# Nanobody variants against Cx9C motif-containing protein 4

The target is the mitochondrial Cx9C motif-containing protein 4 from Agaricomycetes.

Target sequence: MASKNSEPPCQTEACSLQSCLNKNTYSPERCDEHLKNLYLCCQKMYDDDSDGRTESTACPMPDVVKRWIKDHST

Starting nanobody, numbered sequentially along the chain: QVQLVESGGGLVQAGGSLRLSCAASGFTSSSYQSHWYRQAPGKEREWVAAIGTSGSNIHYADSVKGRFTISRDNAKNTVYLQMNSLKPEDTAVYYCNVLLLTRESGLRRYWGQGTQVTVSA

Modelled complex:
């Protein structure tokens, strides 16, 4: 079981989002690109996971991520 | 299910103090930022204070600096707003707010129901 990472997948993107949100207390929508980057990272992690075991505390559940991306496609 | 409950509001005379609490439940993470907002009747909602996940990154609106103190107790999942030297202008409904990423819902902003603060002259 032991964690092979000192940092979960997509943690860098989650930290970037959190930093942005801390700086933009009135206007969290200024952080929408950071949010998109996190969810795209999470989606790629899930898409690359052939055995279905990959997870990260930085990421929402797979269908939450998939739904958000579908709803925010450009 | 995430819930935020504000408490501690009431009627106080000018120069007095109140301590507001925002108790959060329905999640186990302490990695969220918290904010206090207020809205007086007929006015737009106004940001008051913010505190980061570790109890650092504390910020205040200019109108409350030196009088209000935001803090948090992560063991209790509770954020506080100590309001001193209250003025009639501080009369408003005070709302707490968290921005939280959960596995079940993604990144969402959650609001409490608000607590009324009335400062009489």
């Amino acid at each position: 079981m032991a964690s092979k990472n000192s940092e979960p997948p997509c943690q860098t993107e989650a930290c970037s989002l959190q930093s942005c949100l801390n700086k933009n207390t009135y206007s969290p929508e200024r952080c929408d690109e950071h949010l998109k980057n996190l969810y795209l990272c999470c989606q790629k992690m899930y898409d690359d996971d052939s055995d279905g075991r990959t997870e990260s505390t930085a990421c929402p559940m797979p269908d939450v991520v998939k739904r958000w991306i579908k709803d925010h496609s450009t | 299910q995430v819930q935020l409950v504000e408490s501690g509001g009431g009627l106080v005379q000018a120069g007095g103090s109140l301590r507001l609490s925002c108790a959060a439940s329905g999640f186990t993470s302490s990695s969220y930022q918290s904010h206090w907002y207020r809205q007086a009747p007929g006015k737009e909602r106004e940001w008051v204070a913010a505190i980061g996940t570790s109890g650092s990154n504390i910020h205040y609106a200019d109108s409350v600096k030196g009088r209000f103190t935001i803090s948090r107790d992560n063991a209790k999942n509770t954020v506080y707003l100590q309001m001193n030297s209250l003025k009639p202008e501080d009369t408003a409904v005070y709302y707490c707010n968290v921005l939280l990423l959960t596995r079940e819902s993604g990144l969402r902003r959650y609001w409490g129901q608000g607590t009324q603060v009335t400062v009489s002259a």

Nothing here is measured; all structures and effects on binding are a model's predictions.

## CDR1 near target Gln18

The first variant carries S31K in CDR1. The starting design cannot be placed reliably on the target, so Ser31 has no contacts to assign. The variant scores above the start and becomes the incumbent. Lys31 only grazes target Gln18, too little contact to explain the gain.

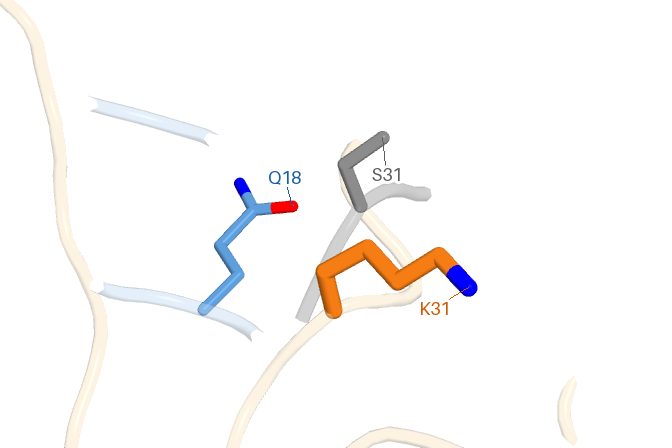
S31K beside target Gln18, with the old side chain gray, the new one orange and target residues blue. Here and below, any dashes link polar atoms that lie close in one sampled model; the text counts only contacts that most of the models share.

## The CDR3 loop

S105A+R109N changes two CDR3 residues: Ser105, which brushes target Val64, and Arg109, which just reaches target Pro28. The pair is predicted to destabilize the complex and is dropped. The model no longer settles on a binding position, a result that such faint original contacts do not explain.

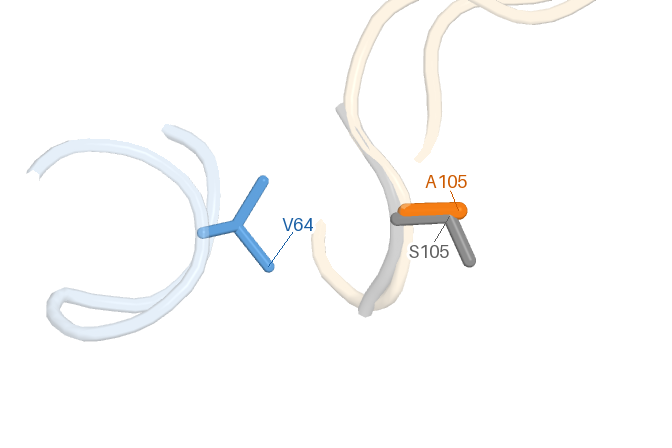
S105A beside target Val64.

R103S+R109Y replaces Arg109 again, along with Arg103. The latter forms a salt bridge with target Glu55, hydrogen-bonds to the backbone of target Ser56 and Cys59, and lies against target Met61, with a hydrogen bond between their backbones. This variant comes out far behind the incumbent in the prediction. It has no dependable placement, plausibly because serine lacks arginine's charge and reach, though Tyr109 may contribute.

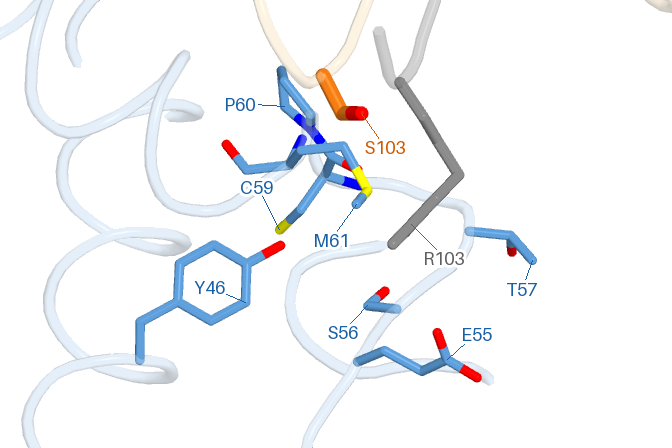
R103S laid onto the earlier design's pose, with target residues including Glu55, Ser56, Cys59 and Met61.

S105Y+L107W puts aromatic rings at Ser105, near target Val64, and at Leu107, which rests against target Leu21 and Leu35 while its backbone hydrogen-bonds to target Tyr39. The variant is predicted to bind far more weakly and is set aside. Its position on the target is uncertain; either ring may be too bulky for the space.

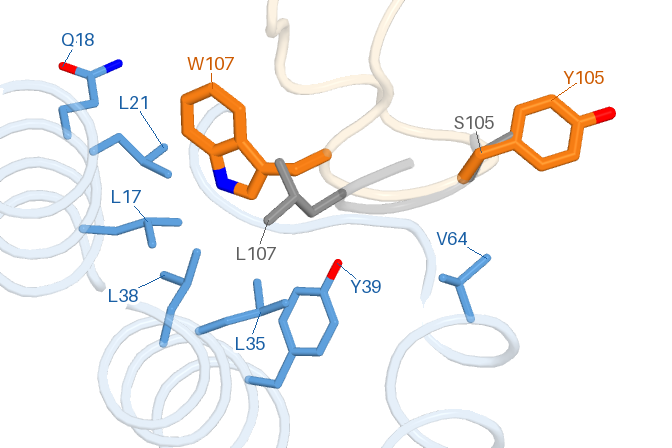
S105Y+L107W with target residues including Leu21, Leu35, Tyr39 and Val64.

L101F+R103S pairs the serine at Arg103, the partner of target Glu55, with a replacement of Leu101, which lightly contacts target Leu38, Tyr39, Ala58 and Pro60. It scores below the incumbent, which still carries only S31K. Again no clear binding mode emerges. Both variants with Ser103 lose ground, suggesting that the arginine matters, although neither isolates it.

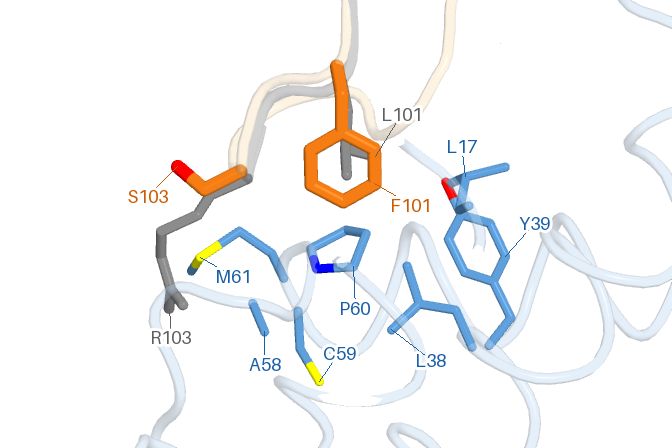
L101F+R103S with target residues including Leu38, Tyr39, Pro60 and Met61.

## CDR1 and CDR2 along the target helix around Asn22

T53Y+S54D alters neighbours in CDR2. Both old residues hydrogen-bond to target Asn22 through their backbones, and Thr53 also does so through its side chain. The pair is predicted to stabilize the complex and joins S31K in the incumbent.

Tyr53 keeps the backbone bond and lays its ring against target Gln18 and Asn22, while the Asp54 side chain hydrogen-bonds to that same asparagine. The backbone of binder Asn57 gains a bond to target Thr25. Broader coverage of the helix may outweigh the losses: binder His35 and Ala50 no longer pack against Thr25, and binder Arg103 loses its salt bridge.

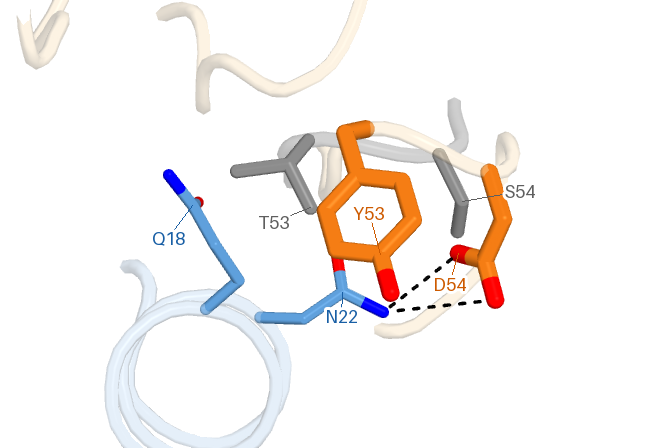
T53Y+S54D beside target Gln18 and Asn22.

K31S+Y53T restores two starting residues where Lys31 now leans on target Gln18 and Tyr53 covers target Gln18 and Asn22. The reversal is computed to be strongly unfavorable and is not kept. Ser31 hardly reaches Gln18, and Thr53 retains only the backbone bond to Asn22. Packing along this helix probably matters, though the two positions' shares cannot be separated.

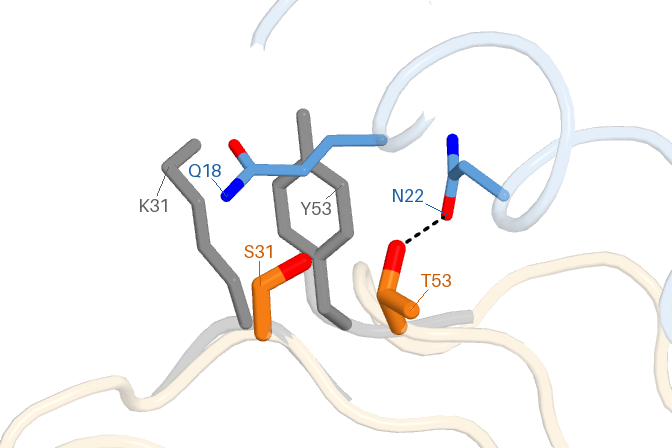
K31S+Y53T beside target Gln18 and Asn22.

Q33V+S34A lies in CDR1. Gln33 hydrogen-bonds to the backbone of target Leu21 and sits against target Thr25, whereas Ser34 has no consistent target contact. The variant comes out ahead in the prediction and becomes the incumbent.

Val33 gives up the hydrogen bond but packs against both target residues, and Ala34 stays out of steady contact. Binder Ala50 regains target Thr25, and the salt bridge from Arg103 to target Glu55 returns. A compact nonpolar side chain likely suits the leucine and the threonine's methyl group, though Ala34 could help indirectly.

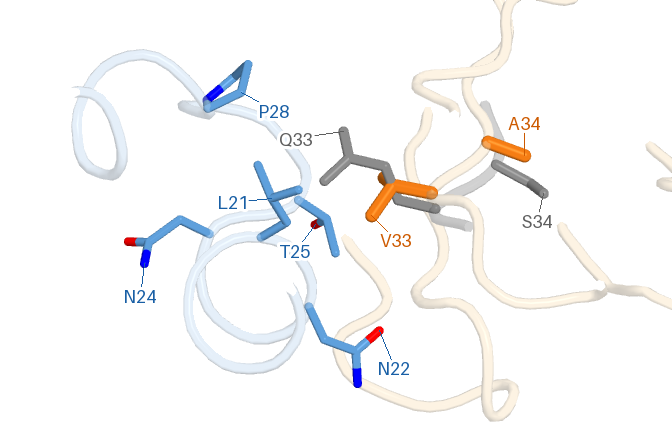
Q33V+S34A with target residues including Leu21, Asn22 and Thr25.

## Around target Leu21, Leu35 and Pro60

L107I changes only the branching of the CDR3 residue that rests on target Leu21 and Leu35. It scores far below the incumbent, so leucine stays. Ile107 keeps Leu35 and the backbone bond to target Tyr39 but loses Leu21, which binder Leu99 now contacts. Since the two isomers are similarly hydrophobic, the site appears sensitive to shape.

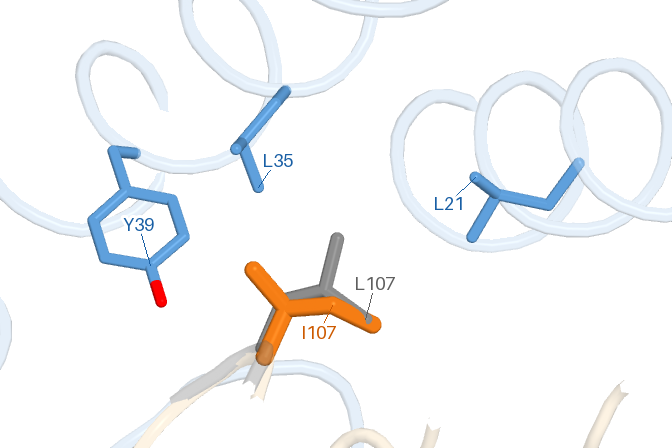
L107I with target Leu21, Leu35 and Tyr39.

T102N replaces a CDR3 threonine that skims target Pro60. The change is computed to be unfavorable and is dropped. Asn102 makes the same marginal contact, so the contacts offer no explanation.

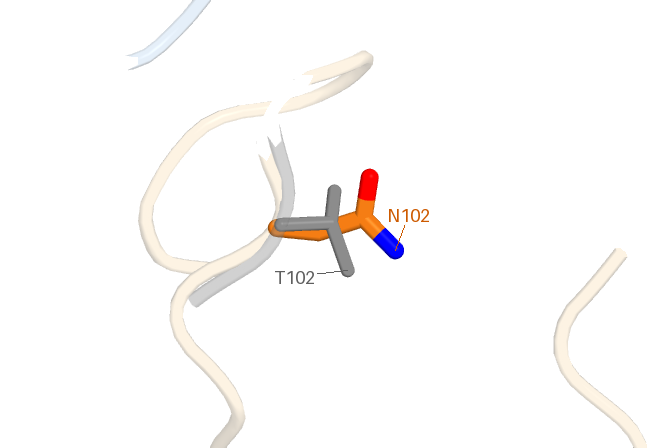
T102N, with no target residue close enough to be drawn.

N57T+L107F spans two loops. In CDR2, Asn57 packs against target Asn22, hydrogen-bonds to its backbone, and uses its own backbone to bond to target Thr25; in CDR3, Leu107 meets target Leu21 and Leu35. The variant is predicted to bind much more weakly than the incumbent.

Thr57 packs against Thr25 but makes neither hydrogen bond, while Phe107 keeps the leucine's partners. The missing bonds are a likely cause, although the ring may also fit less well.

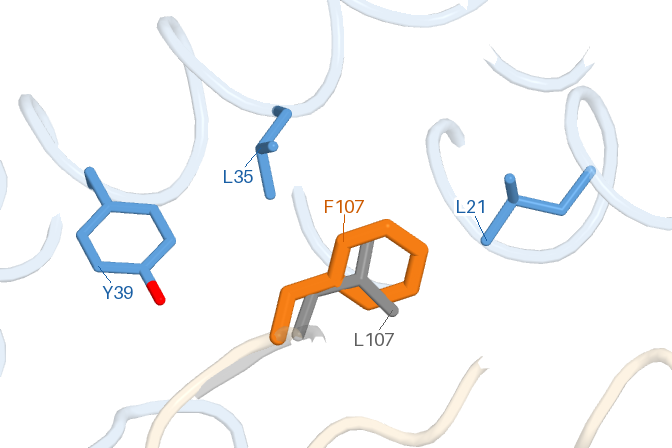
L107F with target Leu21, Leu35 and Tyr39.

## The target loop at Thr25

H35Y+R109N replaces His35 in CDR1, which hydrogen-bonds to the backbone of target Thr25, and Arg109, at the edge of target Pro28. The variant is predicted to bind more tightly, and both replacements enter the incumbent.

Tyr35 keeps the hydrogen bond and adds packing against Thr25, while Asn109 has no lasting target contact. The larger ring is a plausible source of the gain, but neither replacement is tested alone.

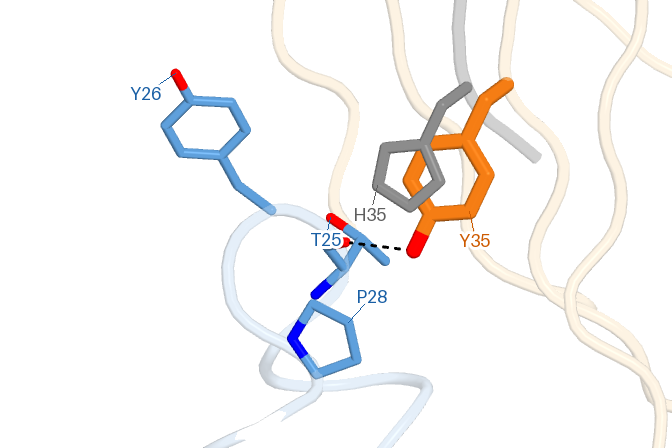
H35Y with target Thr25, Tyr26 and Pro28.

Y53T+N57D changes Tyr53, whose ring lies on target Gln18 and Asn22, and Asn57, which bonds to target Asn22 and Thr25. It comes out far behind in the prediction and is discarded.

Thr53 hydrogen-bonds to Asn22 without the ring's packing. Asp57 packs against target Lys23 and Thr25 and hydrogen-bonds to target Asn24 and Thr25, but loses the bond to the Asn22 backbone. The new polar contacts apparently do not repay these losses, perhaps partly because taking a charged group out of water is costly.

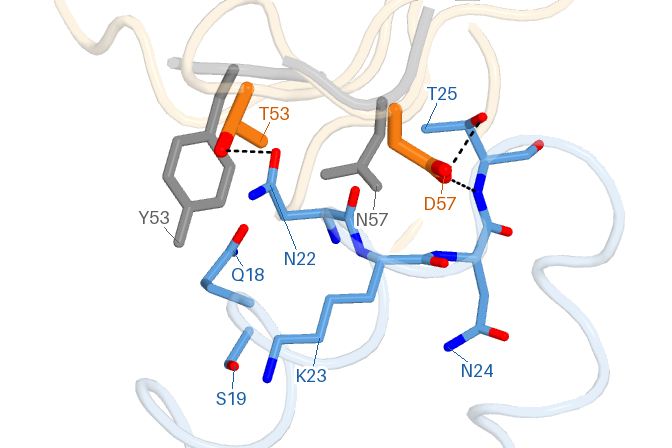
Y53T+N57D with target residues including Gln18, Asn22, Lys23, Asn24 and Thr25.

N57L alone puts a nonpolar side chain of similar size in place of the asparagine bonded to target Asn22 and Thr25. It is predicted to destabilize the complex severely, and the incumbent stands.

Leu57 lies against target Asn22 and Lys23 with neither hydrogen bond, and binder Asp54 loses its own bond to Asn22. Threonine, aspartate and leucine at position 57 all forfeit the bond to the Asn22 backbone, which suggests that asparagine's amide is the well-placed donor here.

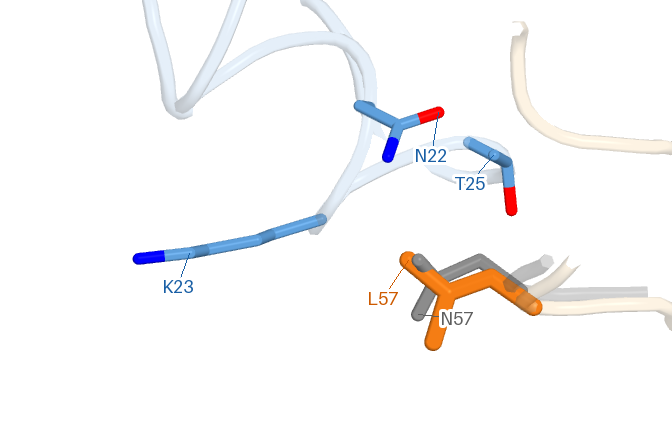
N57L with target Asn22, Lys23 and Thr25.

## CDR3 beside target Tyr39

Y35H+L107Y replaces Tyr35, which packs against and bonds to target Thr25, and Leu107, seated on target Leu21 and Leu35. The variant scores far below the incumbent and is not carried forward.

His35 keeps only the hydrogen bond. Tyr107 retains the leucine's contacts and also reaches target Leu17, but binder Leu99 loses target Pro28. Reduced packing at position 35 and a ring that displaces CDR3 could each contribute.

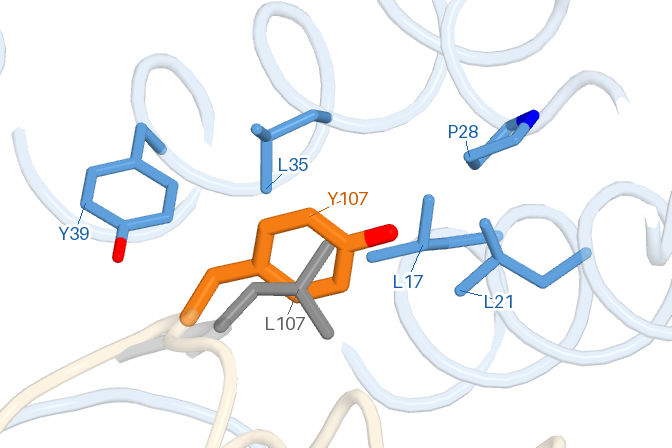
L107Y with target Leu17, Leu21, Pro28, Leu35 and Tyr39.

G106E adds a charged side chain at a CDR3 glycine that grazes target Tyr39, Pro60 and Val64. It is computed to be highly unfavorable, so glycine stays. The model finds no reliable placement for the variant. Glutamate may crowd this largely nonpolar spot, or the loop may need a backbone conformation that glycine adopts more easily.

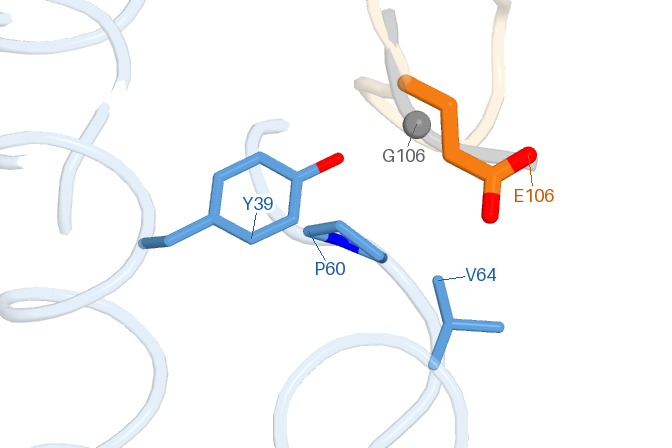
G106E with target Tyr39, Pro60 and Val64.

## The whole interface

The best design carries S31K+Q33V+S34A+H35Y+T53Y+S54D+R109N. It scores far above the start, and its interface is predicted with confidence.

Its sequence: QVQLVESGGGLVQAGGSLRLSCAASGFTSSKYVAYWYRQAPGKEREWVAAIGYDGSNIHYADSVKGRFTISRDNAKNTVYLQMNSLKPEDTAVYYCNVLLLTRESGLRNYWGQGTQVTVSA

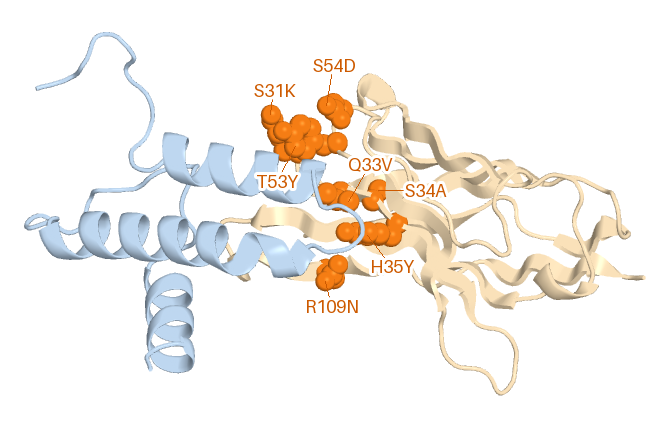
The whole final complex, with the target pale blue, the binder pale orange and side chains that differ from the start as orange spheres.

Along target residues Gln18 to Tyr26, the predictions favor close packing combined with specific hydrogen bonds. On the binder, that means a compact nonpolar Val33 against target Leu21 and Thr25, Tyr35 both covering and bonding to Thr25, and an aromatic Tyr53 across target Gln18 and Asn22. Binder Asp54 and Asn57 supply polar partners for Asn22, and lysine is preferred to serine at position 31. Binder Ala50 meets target Thr25, and framework Trp47 rests on target Tyr26. Several of these preferences come only from paired replacements.

In CDR3, the predictions favor keeping the starting contact residues: Leu107 fitted to target Leu21 and Leu35, Leu99 and Leu101 against target Pro28 and Leu38 respectively, and a long, positive Arg103 reaching target Glu55 and Met61. They argue against isoleucine at 107, leucine at 57, glutamate at 106 and asparagine at 102. With less certainty, they also disfavor aromatic rings at 107, threonine or aspartate at 57, and short side chains at 53 or 103.